The target is a Rap1a/Tai family immunity protein from Rhizobium. Its binding site is a mostly helical surface, polar along one side and greasy along the other, with loops at the edge. A 78-residue minibinder met it mainly through its first helix and first strand. Nothing here was measured: every structure and every effect on binding is a prediction.

Target sequence: MKRWGLALVAAMTASTAQAGFFNGNDLYKNCTQSGSNSFMTGYVSGWVDKWQFDSYHVGEAARQKNKQSAPNADLMVEMVFLGVAIEGDICMPEKATAGQVADVFCKYLKDNPAQRAESGNMLLGKALAASFSCSN

Starting binder: SEELRRKHRRLAELLVEAVLKIGEERGINLMPQQRRGKSIDEAEVYLWINDDDVRTVPIPLDESLEGVEKILRELIDA

Backbone model:
């Protein structure tokens, strides 16, 4: 008789939030469609909104932890700086439109076919840093 | 750029030094947060006062510690 006493090796349910839902190959298919490109404009709008939100609010968890512990100056410096670090080398024009951002992303995907297997969220960050760099 | 990141990090160090000093002096909890300013030469600085009140002020990236302290005291007293 087989015994159903096999202990599963502890399933280490690490957080699986890794590449997101789409890679560059998935996204590039939407760059060649005629007419309204509502999928790509939606994708880039969501990304930019989240990126901007995170750069404003990254310190919320750190502020809560800092309230519960004695102040740590080195940790505070890292948390104060983190919003700037999240912004990275992307200096988004104030009047950039979702259509313009989608066009930038599609050009990046077209010009970089070897990189399309990477996650869409990483590729968009690279595309914006290349086109809207914070130059001298 | 690397130089710009270095300037922002320097300002973050001054902000932390200033808020710890002022916070202890006044018996309040201060936490700064930093973003790029509208000008490349500035940061937009958010100051959380006792986790309830947030105020914002532009601070030059090349500001001195004494200047940062003065700006933050004025921001708190506003």
């Amino acid at each position: 008789m087989k015994r159903w006493g096999l202990a599963l090796v502890a399933a280490m349910t690490a957080s699986t939030a890794q590449a997101g839902f789409f890679n560059g190959n998935d996204l590039y298919k939407n760059c060649t469609q005629s007419g309204s490109n509502s999928f790509m404009t939606g994708y880039v709008s969501g990304w930019v909104d989240k990126w901007q939100f995170d750069s404003y609010h990254v310190g919320e968890a750190a502020r809560q932890k800092n309230k519960q512990s004695a102040p740590n100056a080195d940790l505070m410096v890292e948390m104060v700086f983190l919003g700037v670090a999240i912004e990275g080398d992307i200096c988004m024009p104030e009047k950039a439109t979702a259509g313009q951002v989608a066009d930038v992303f599609c050009k990046y995907l077209k010009d970089n076919p070897a990189q399309r297997a990477e996650s869409g969220n990483m590729l968009l960050g690279k595309a914006l840093a290349a086109s809207f760099s914070c130059s001298n | 750029s690397e130089e710009l990141r270095r300037k922002h990090r320097r300002l973050a160090e001054l902000l932390v030094e200033a808020v710890l000093k002022i916070g202890e002096e006044r018996g309040i909890n201060l936490m700064p947060q930093q973003r790029r300013g509208k000008s490349i030469d500035e940061a937009e600085v958010y100051l959380w006062i006792n986790d309830d009140d947030v105020r914002t002020v532009p601070i030059p990236l090349d500001e001195s510690l004494e200047g940062v302290e003065k700006i933050l005291r004025e921001l708190i007293d506003a």

Each variant was compared with the parent sequence, the best design up to that point. Replacements always refer to the binder, and since they came in pairs, explanations are inferences.

## Variant 1: Val16Met/Arg35Met

Val16, in the first helix, touched the target's Ala73, Met76 and Val77. Arg35, in the first strand, hydrogen bonded to the target's Ser55 and Tyr56 and formed a salt bridge with its Glu87. The predicted effect on binding was strongly negative.

Met16 kept the same partners, but Met35 turned to the target's Val80 and Val84, and the binder shifted. Losing a charged, hydrogen-bonding anchor was a plausible cause.

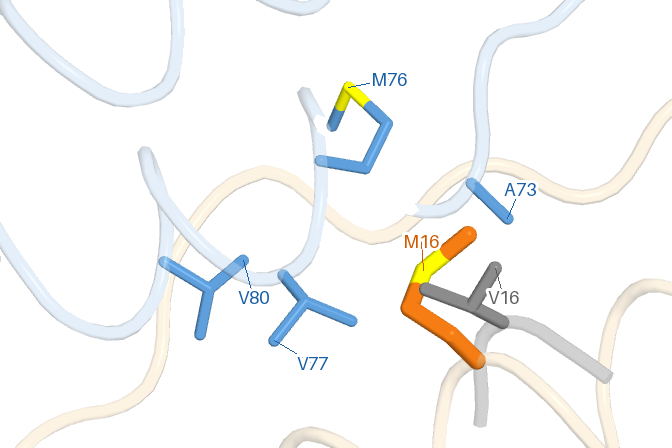
Val16Met beside Ala73, Met76, Val77 and Val80, with the old side chain gray, the new one orange and target residues blue. Only one of the repeated predictions is pictured each time, with dashes for its possible hydrogen bonds; the text follows the consensus of the predictions, so the two can differ.

## Variant 2: Arg5Val/Arg35Lys

Arg5, in the first helix, lay against the target's Phe81, while Arg35 held its Ser55, Tyr56 and Glu87. Computed against the parent sequence, binding came out flat, and the parent stayed.

Val5 still reached Phe81, suggesting that this contact needed no charge. Lys35 kept only packing against Glu87.

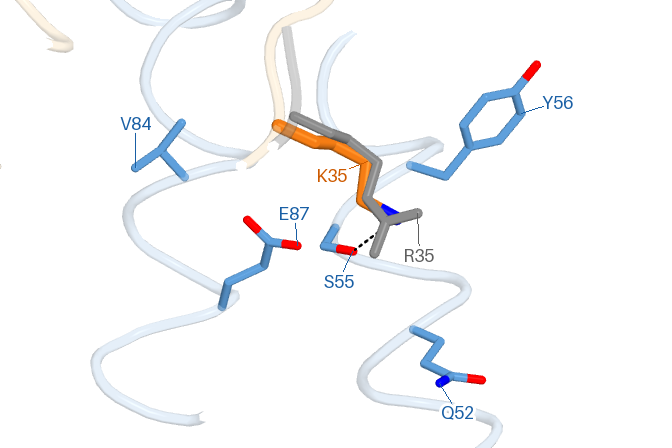
Arg35Lys with the target's Gln52, Ser55, Tyr56, Val84 and Glu87.

## Variant 3: Met31Val/Gln33Phe

In the first strand, Met31 rested on the target's Arg63, and Gln33 hydrogen bonded to that arginine and the target's Tyr56 backbone. The modelled complex was about as stable as before, so neither replacement was kept.

Val31 only grazed the target's Asn66, while Phe33 settled against its Gly59 and Val80. Ring packing may have offset the lost hydrogen bonds.

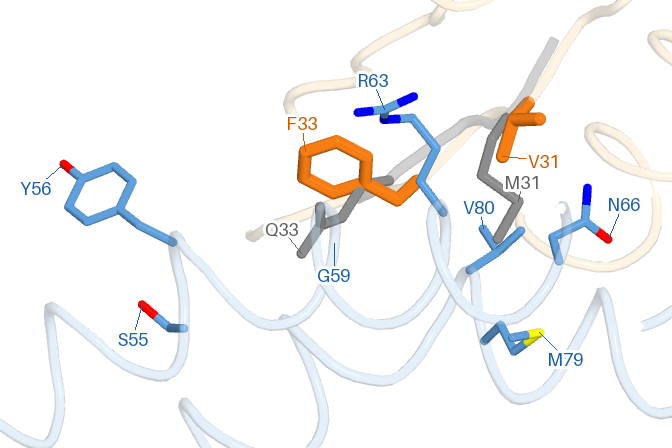
Met31Val and Gln33Phe near the target's Tyr56, Gly59, Arg63, Asn66 and Val80.

## Variant 4: Arg9Tyr/Gln33His

Arg9, in the first helix, formed a salt bridge with the target's Glu78, and Gln33 bonded to its Tyr56 and Arg63. The pair was predicted to make a tighter binder, and both replacements entered the parent sequence.

Tyr9 hydrogen bonded to Glu78 while packing against it and the target's Val77 and Phe81, a good match of ring and hydroxyl to a mixed surface. His33 bonded to the target backbone at Ser55 and Tyr56. Either could have supplied the gain.

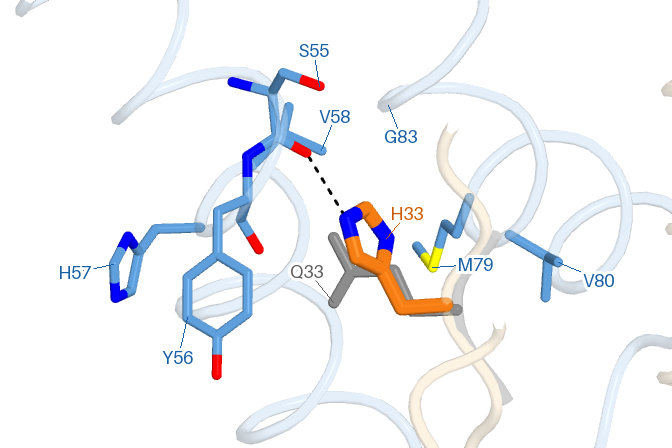
Gln33His with target residues including Ser55, Tyr56 and Val58.

## Variant 5: Arg35Lys/Asn50Asp

Arg35 touched the target's Ser55, Tyr56 and Glu87, whereas Asn50, in the second strand, had no lasting partner. Applied to this binder, the pair was predicted to be beneficial, and it was carried forward.

Lys35 preserved the Ser55 hydrogen bond and Glu87 salt bridge, and added packing on Glu87. Asp50 made no steady contact, but the binder's neighboring Asp51 regained a salt bridge with the target's Lys67. Since Lys35 had also appeared in a neutral variant, the extra negative charge or the new background may have mattered.

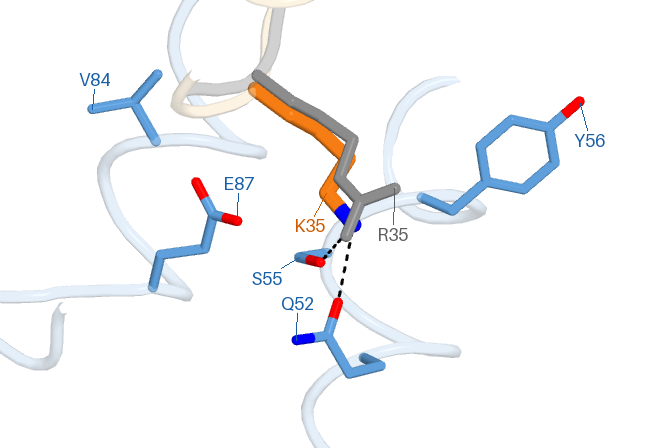
Arg35Lys among the target's Ser55, Tyr56, Val84 and Glu87.

## Variant 6: Glu13Lys/His33Tyr

Glu13, in the first helix, leaned on the target's Val77. His33 bonded to the target backbone at Ser55 and Tyr56 and touched Val58 and Gly59. My read of the prediction was a probable loss in affinity.

Lys13 still met Val77. Tyr33 packed more widely but lost the Tyr56 bond, and the binder's Gln34 lost a backbone bond to the target's Val84. The larger ring may have displaced the strand, though the charge reversal could also have hurt.

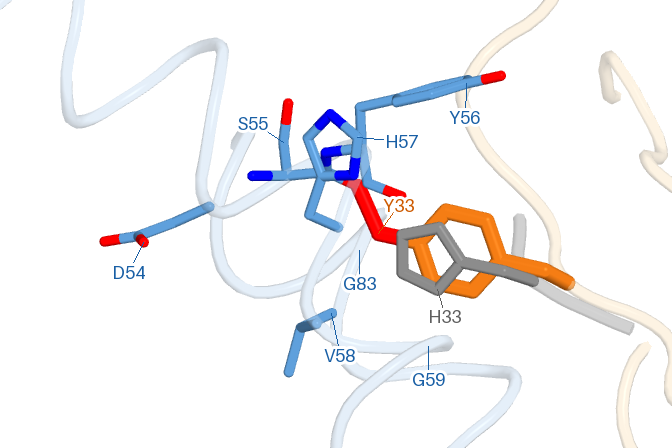
His33Tyr near the target's Ser55, Tyr56, Val58, Gly59 and Gly83.

## Variant 7: Lys35Arg/Tyr46Ile

Lys35 bridged the target's Ser55 and Glu87, and Tyr46, in the second strand, lay against its Tyr56. The effect on computed binding was negative.

Arg35 bonded to the target's Gln52 backbone and let go of Glu87, while the binder's His33 lost its bond to Ser55. Ile46 still touched Tyr56. Arginine had reached Glu87 in earlier designs, so the loss of the ring at 46 may have contributed.

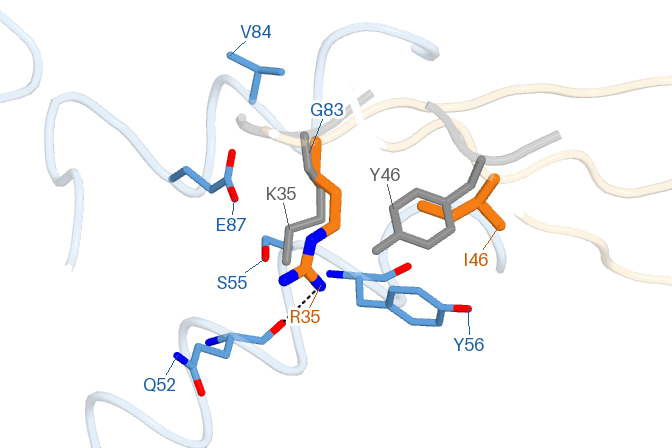
Lys35Arg and Tyr46Ile around the target's Gln52, Ser55, Tyr56 and Glu87.

## Variant 8: His33Val/Trp48Tyr

His33 gripped the target backbone at Ser55 and Tyr56, and Trp48, in the second strand, packed against the target's Arg63. Compared with the parent sequence, computed binding fell sharply.

Val33 touched only the target's Gly59, while Tyr48 stayed on Arg63. Valine offers neither side-chain hydrogen bonds nor a broad ring, which may explain why it fared worse than phenylalanine had.

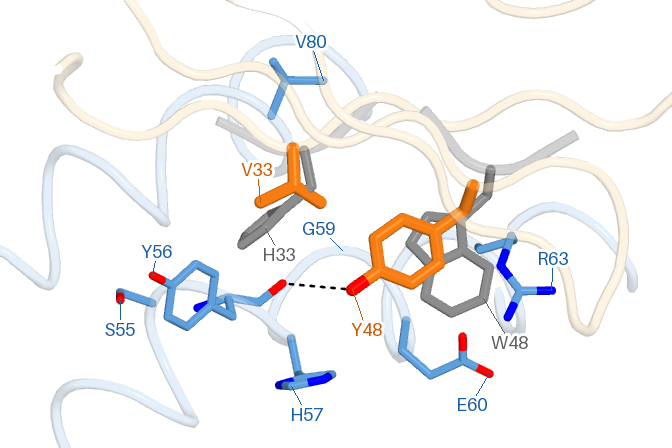
His33Val and Trp48Tyr with the target's Ser55, Tyr56, Gly59 and Arg63.

## Variant 9: Val19Arg/Tyr46Phe

Val19, in the first helix, just brushed the target's Met76, and Tyr46 rested on its Tyr56. The pair was predicted to destabilize the complex severely.

No reliable binding arrangement emerged, so there were no contacts to read. A long, charged arginine in a small hydrophobic position seemed a likelier culprit than a missing hydroxyl.

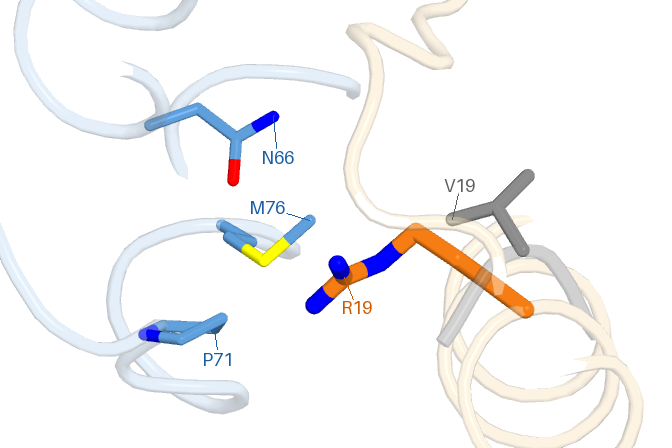
Val19Arg near the target's Asn66, Pro71 and Met76, with the variant overlaid on the earlier design's pose.

## Variant 10: Leu20Asp/Leu30Phe

Leu20, in the first helix, touched the target's Met76, while Leu30, in a loop, had no regular partner. The predicted binder was neither tighter nor looser, and the parent sequence stayed.

Asp20 lost contact, Phe30 skimmed the target's Asn66 and Met76, and the binder's Asp50 paired with the target's Arg63. Either Leu20 contributed little or these gains covered for it.

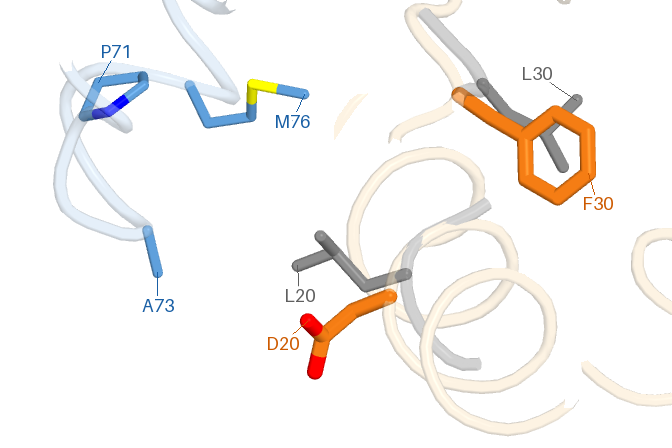
Leu20Asp and Leu30Phe by the target's Pro71, Ala73 and Met76.

## Variant 11: Leu4Val/Val54Met

Leu4, early in the first helix, packed on the target's Cys134. Val54, in the third strand, made no steady contact. In the model, these replacements were detrimental to binding.

Val4 fell short of Cys134, and the binder's Arg5 lost the target's Phe81. Met54 scarcely reached the target's Tyr56. Shortening the leucine may have loosened this end of the helix.

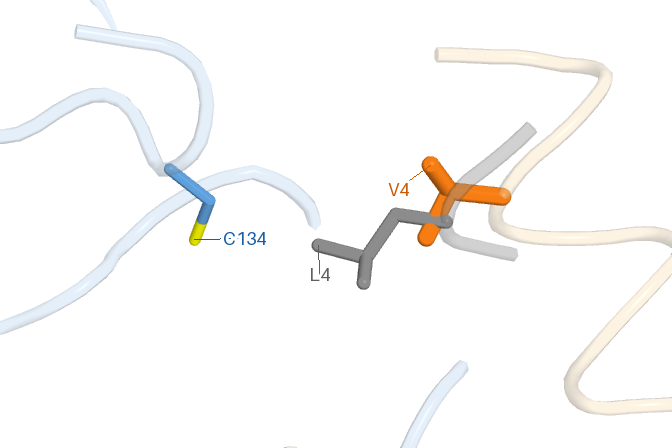
Leu4Val beside the target's Cys134.

## Variant 12: Leu20Ile/Lys35Gly

Leu20 met the target's Met76, and Lys35 engaged its Ser55, Tyr56 and Glu87. I read the prediction as a probable large drop in affinity.

Neither new residue held the target, and the binder's His33 lost both backbone partners. Since a variant without the Leu20 contact had been tolerated, suspicion fell on glycine, which removes the side chain and makes a strand more flexible.

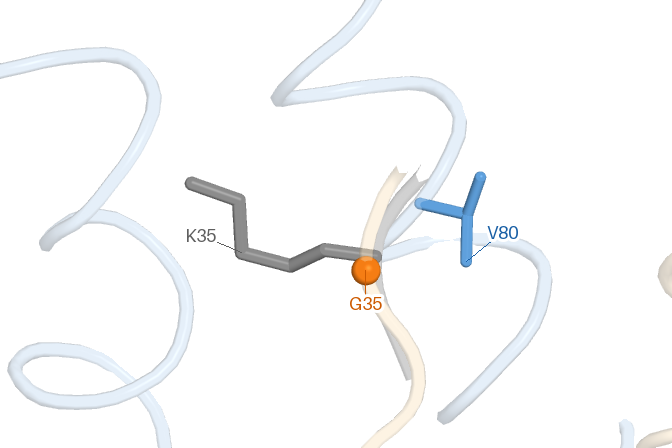
Lys35Gly near the target's Val80, with the old binder overlaid on the new pose.

## Variant 13: Asn29Glu/Arg36Ser

Asn29, in a loop, grazed the target's Lys67. Arg36, in the first strand, packed on the target's Glu87 and Cys134, bonded to Glu87 through its own backbone, and reached the backbone of Gly88. The predicted effect on binding was positive, and both replacements were kept.

Ser36 retained the backbone bond and added a side-chain hydrogen bond to Glu87, while Glu29 lightly touched the target's Asn66 and Lys67. A short hydroxyl may suit Glu87 with less ordering cost than arginine, and an acid may complement Lys67.

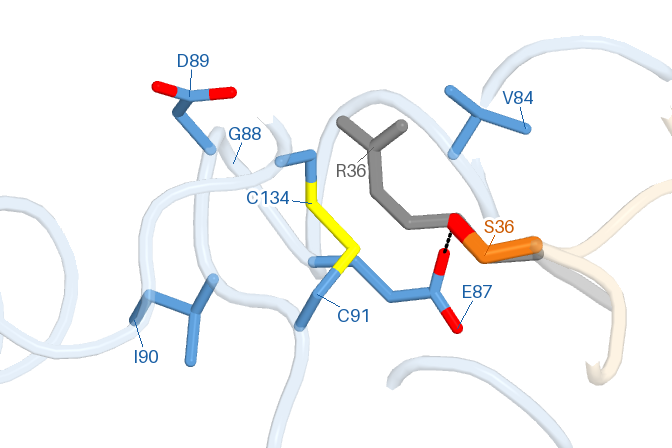
Arg36Ser with target residues including Glu87, Gly88 and Cys134.

## Variant 14: Ile40Leu/Val54Asp

Ile40, in a loop, lay against the target's Ser135, and Val54 barely met its Tyr56. Computed binding was weaker than for the parent sequence.

Leu40 moved to the target's Cys134, and Asp54 hydrogen bonded to Tyr56. The contacts did not clearly explain the loss, although aspartate is generally a poor strand former.

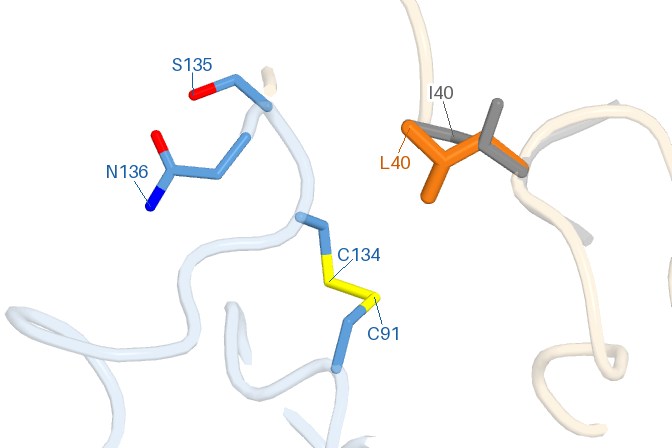
Ile40Leu near the target's Cys91, Cys134, Ser135 and Asn136.

## Variant 15: Leu20Val/Asp51Trp

Leu20 touched the target's Ala73 and Met76, while Asp51, in a loop, formed salt bridges with its Arg63 and Lys67. The modelled outcome was a heavily destabilized complex.

The variant could not be placed on the target with confidence. Swapping an acid for a bulky ring beside two positive charges was the more plausible cause.

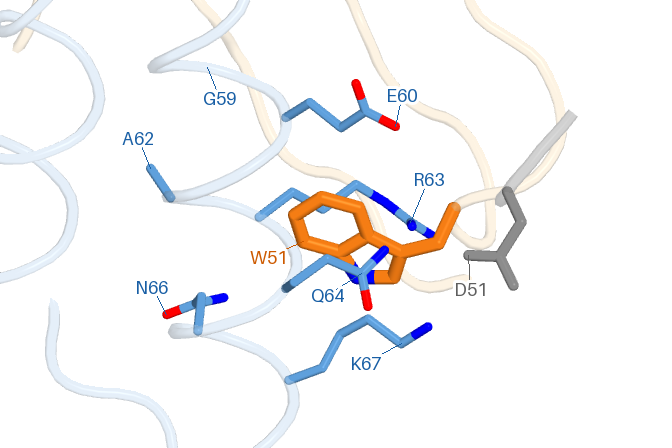
Asp51Trp near the target's Arg63 and Lys67, with the variant overlaid on the earlier design's pose.

## Variant 16: Arg5Ile/Gln34Asn

Arg5 rested on the target's Phe81. Gln34, in the first strand, made backbone hydrogen bonds with the target's Val80 and Val84 and packed against both. The pair was predicted to give a much looser binder.

Ile5 kept Phe81. Asn34 kept the backbone bonds but lost the packing, and the binder's Ser1 released the target's Asp89. With valine tolerated at position 5 earlier, the missing methylene at 34 looked more important.

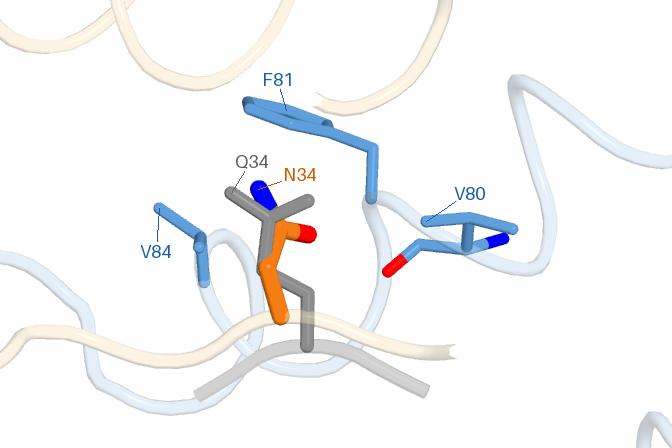
Gln34Asn with the target's Val80, Phe81 and Val84.

## Variant 17: Glu13Met/Pro32Lys

Glu13 packed on the target's Val77, and Pro32, in the first strand, on its Val80. These replacements were predicted to be highly detrimental to binding.

No dependable model of the complex resulted. Lysine may have removed proline's backbone restraint while putting charge on a greasy patch, but Met13 could not be ruled out.

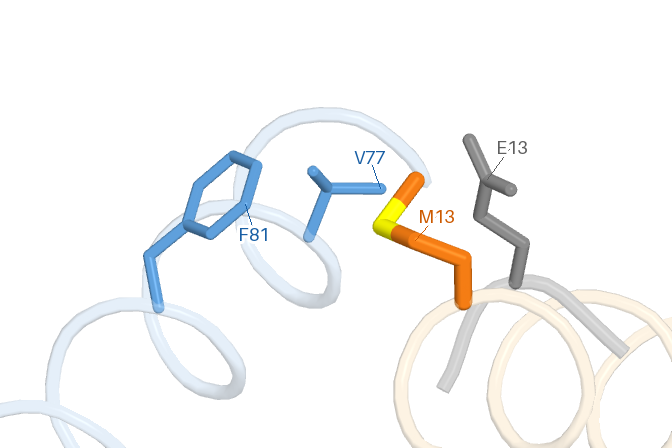
Glu13Met beside the target's Val77 and Phe81.

## What this target wants

The best design was variant 13, carrying Arg9Tyr/Asn29Glu/Gln33His/Arg35Lys/Arg36Ser/Asn50Asp. It was predicted to bind far better than the start, with a confidently modelled interface.

Final binder: SEELRRKHYRLAELLVEAVLKIGEERGIELMPHQKSGKSIDEAEVYLWIDDDDVRTVPIPLDESLEGVEKILRELIDA

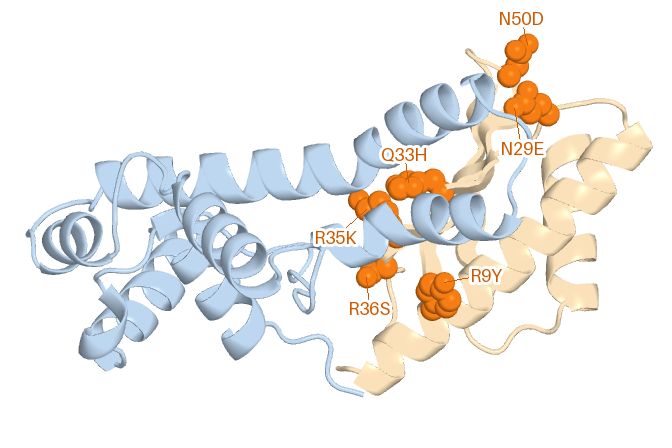
The final complex, with the target pale blue, the binder pale orange and side chains that differ from the start as orange spheres.

The predictions favored a helix covering the target's hydrophobic stretch of Ala73, Met76, Val77, Val80, Phe81 and Val84. The binder's His8, Ala12 and Val16 supplied packing, Tyr9 combined a ring with a hydrogen bond to the target's Glu78, and Leu4 reached its Cys134. Positions 5 and 20 appeared more forgiving.

In the binder's first strand, they favored proline at 32, histidine at 33 to bond to the target backbone, and glutamine at 34, long enough to cover the target's valines. Position 35 suited a long, positive side chain near the target's Ser55 and Glu87, and 36 a small hydroxyl. Nearby, the best design kept aromatic rings at 46 and 48 against the target's Tyr56 and Arg63, and acids at 29, 50 and 51, with Asp51 pairing with the target's Arg63 and Lys67.

With the caution that no replacement was tested alone, the predictions argued against methionine or glycine at 35, valine or tyrosine at 33, shorter side chains at 4 and 34, positive charge at 19 and 32, and a bulky ring in place of Asp51.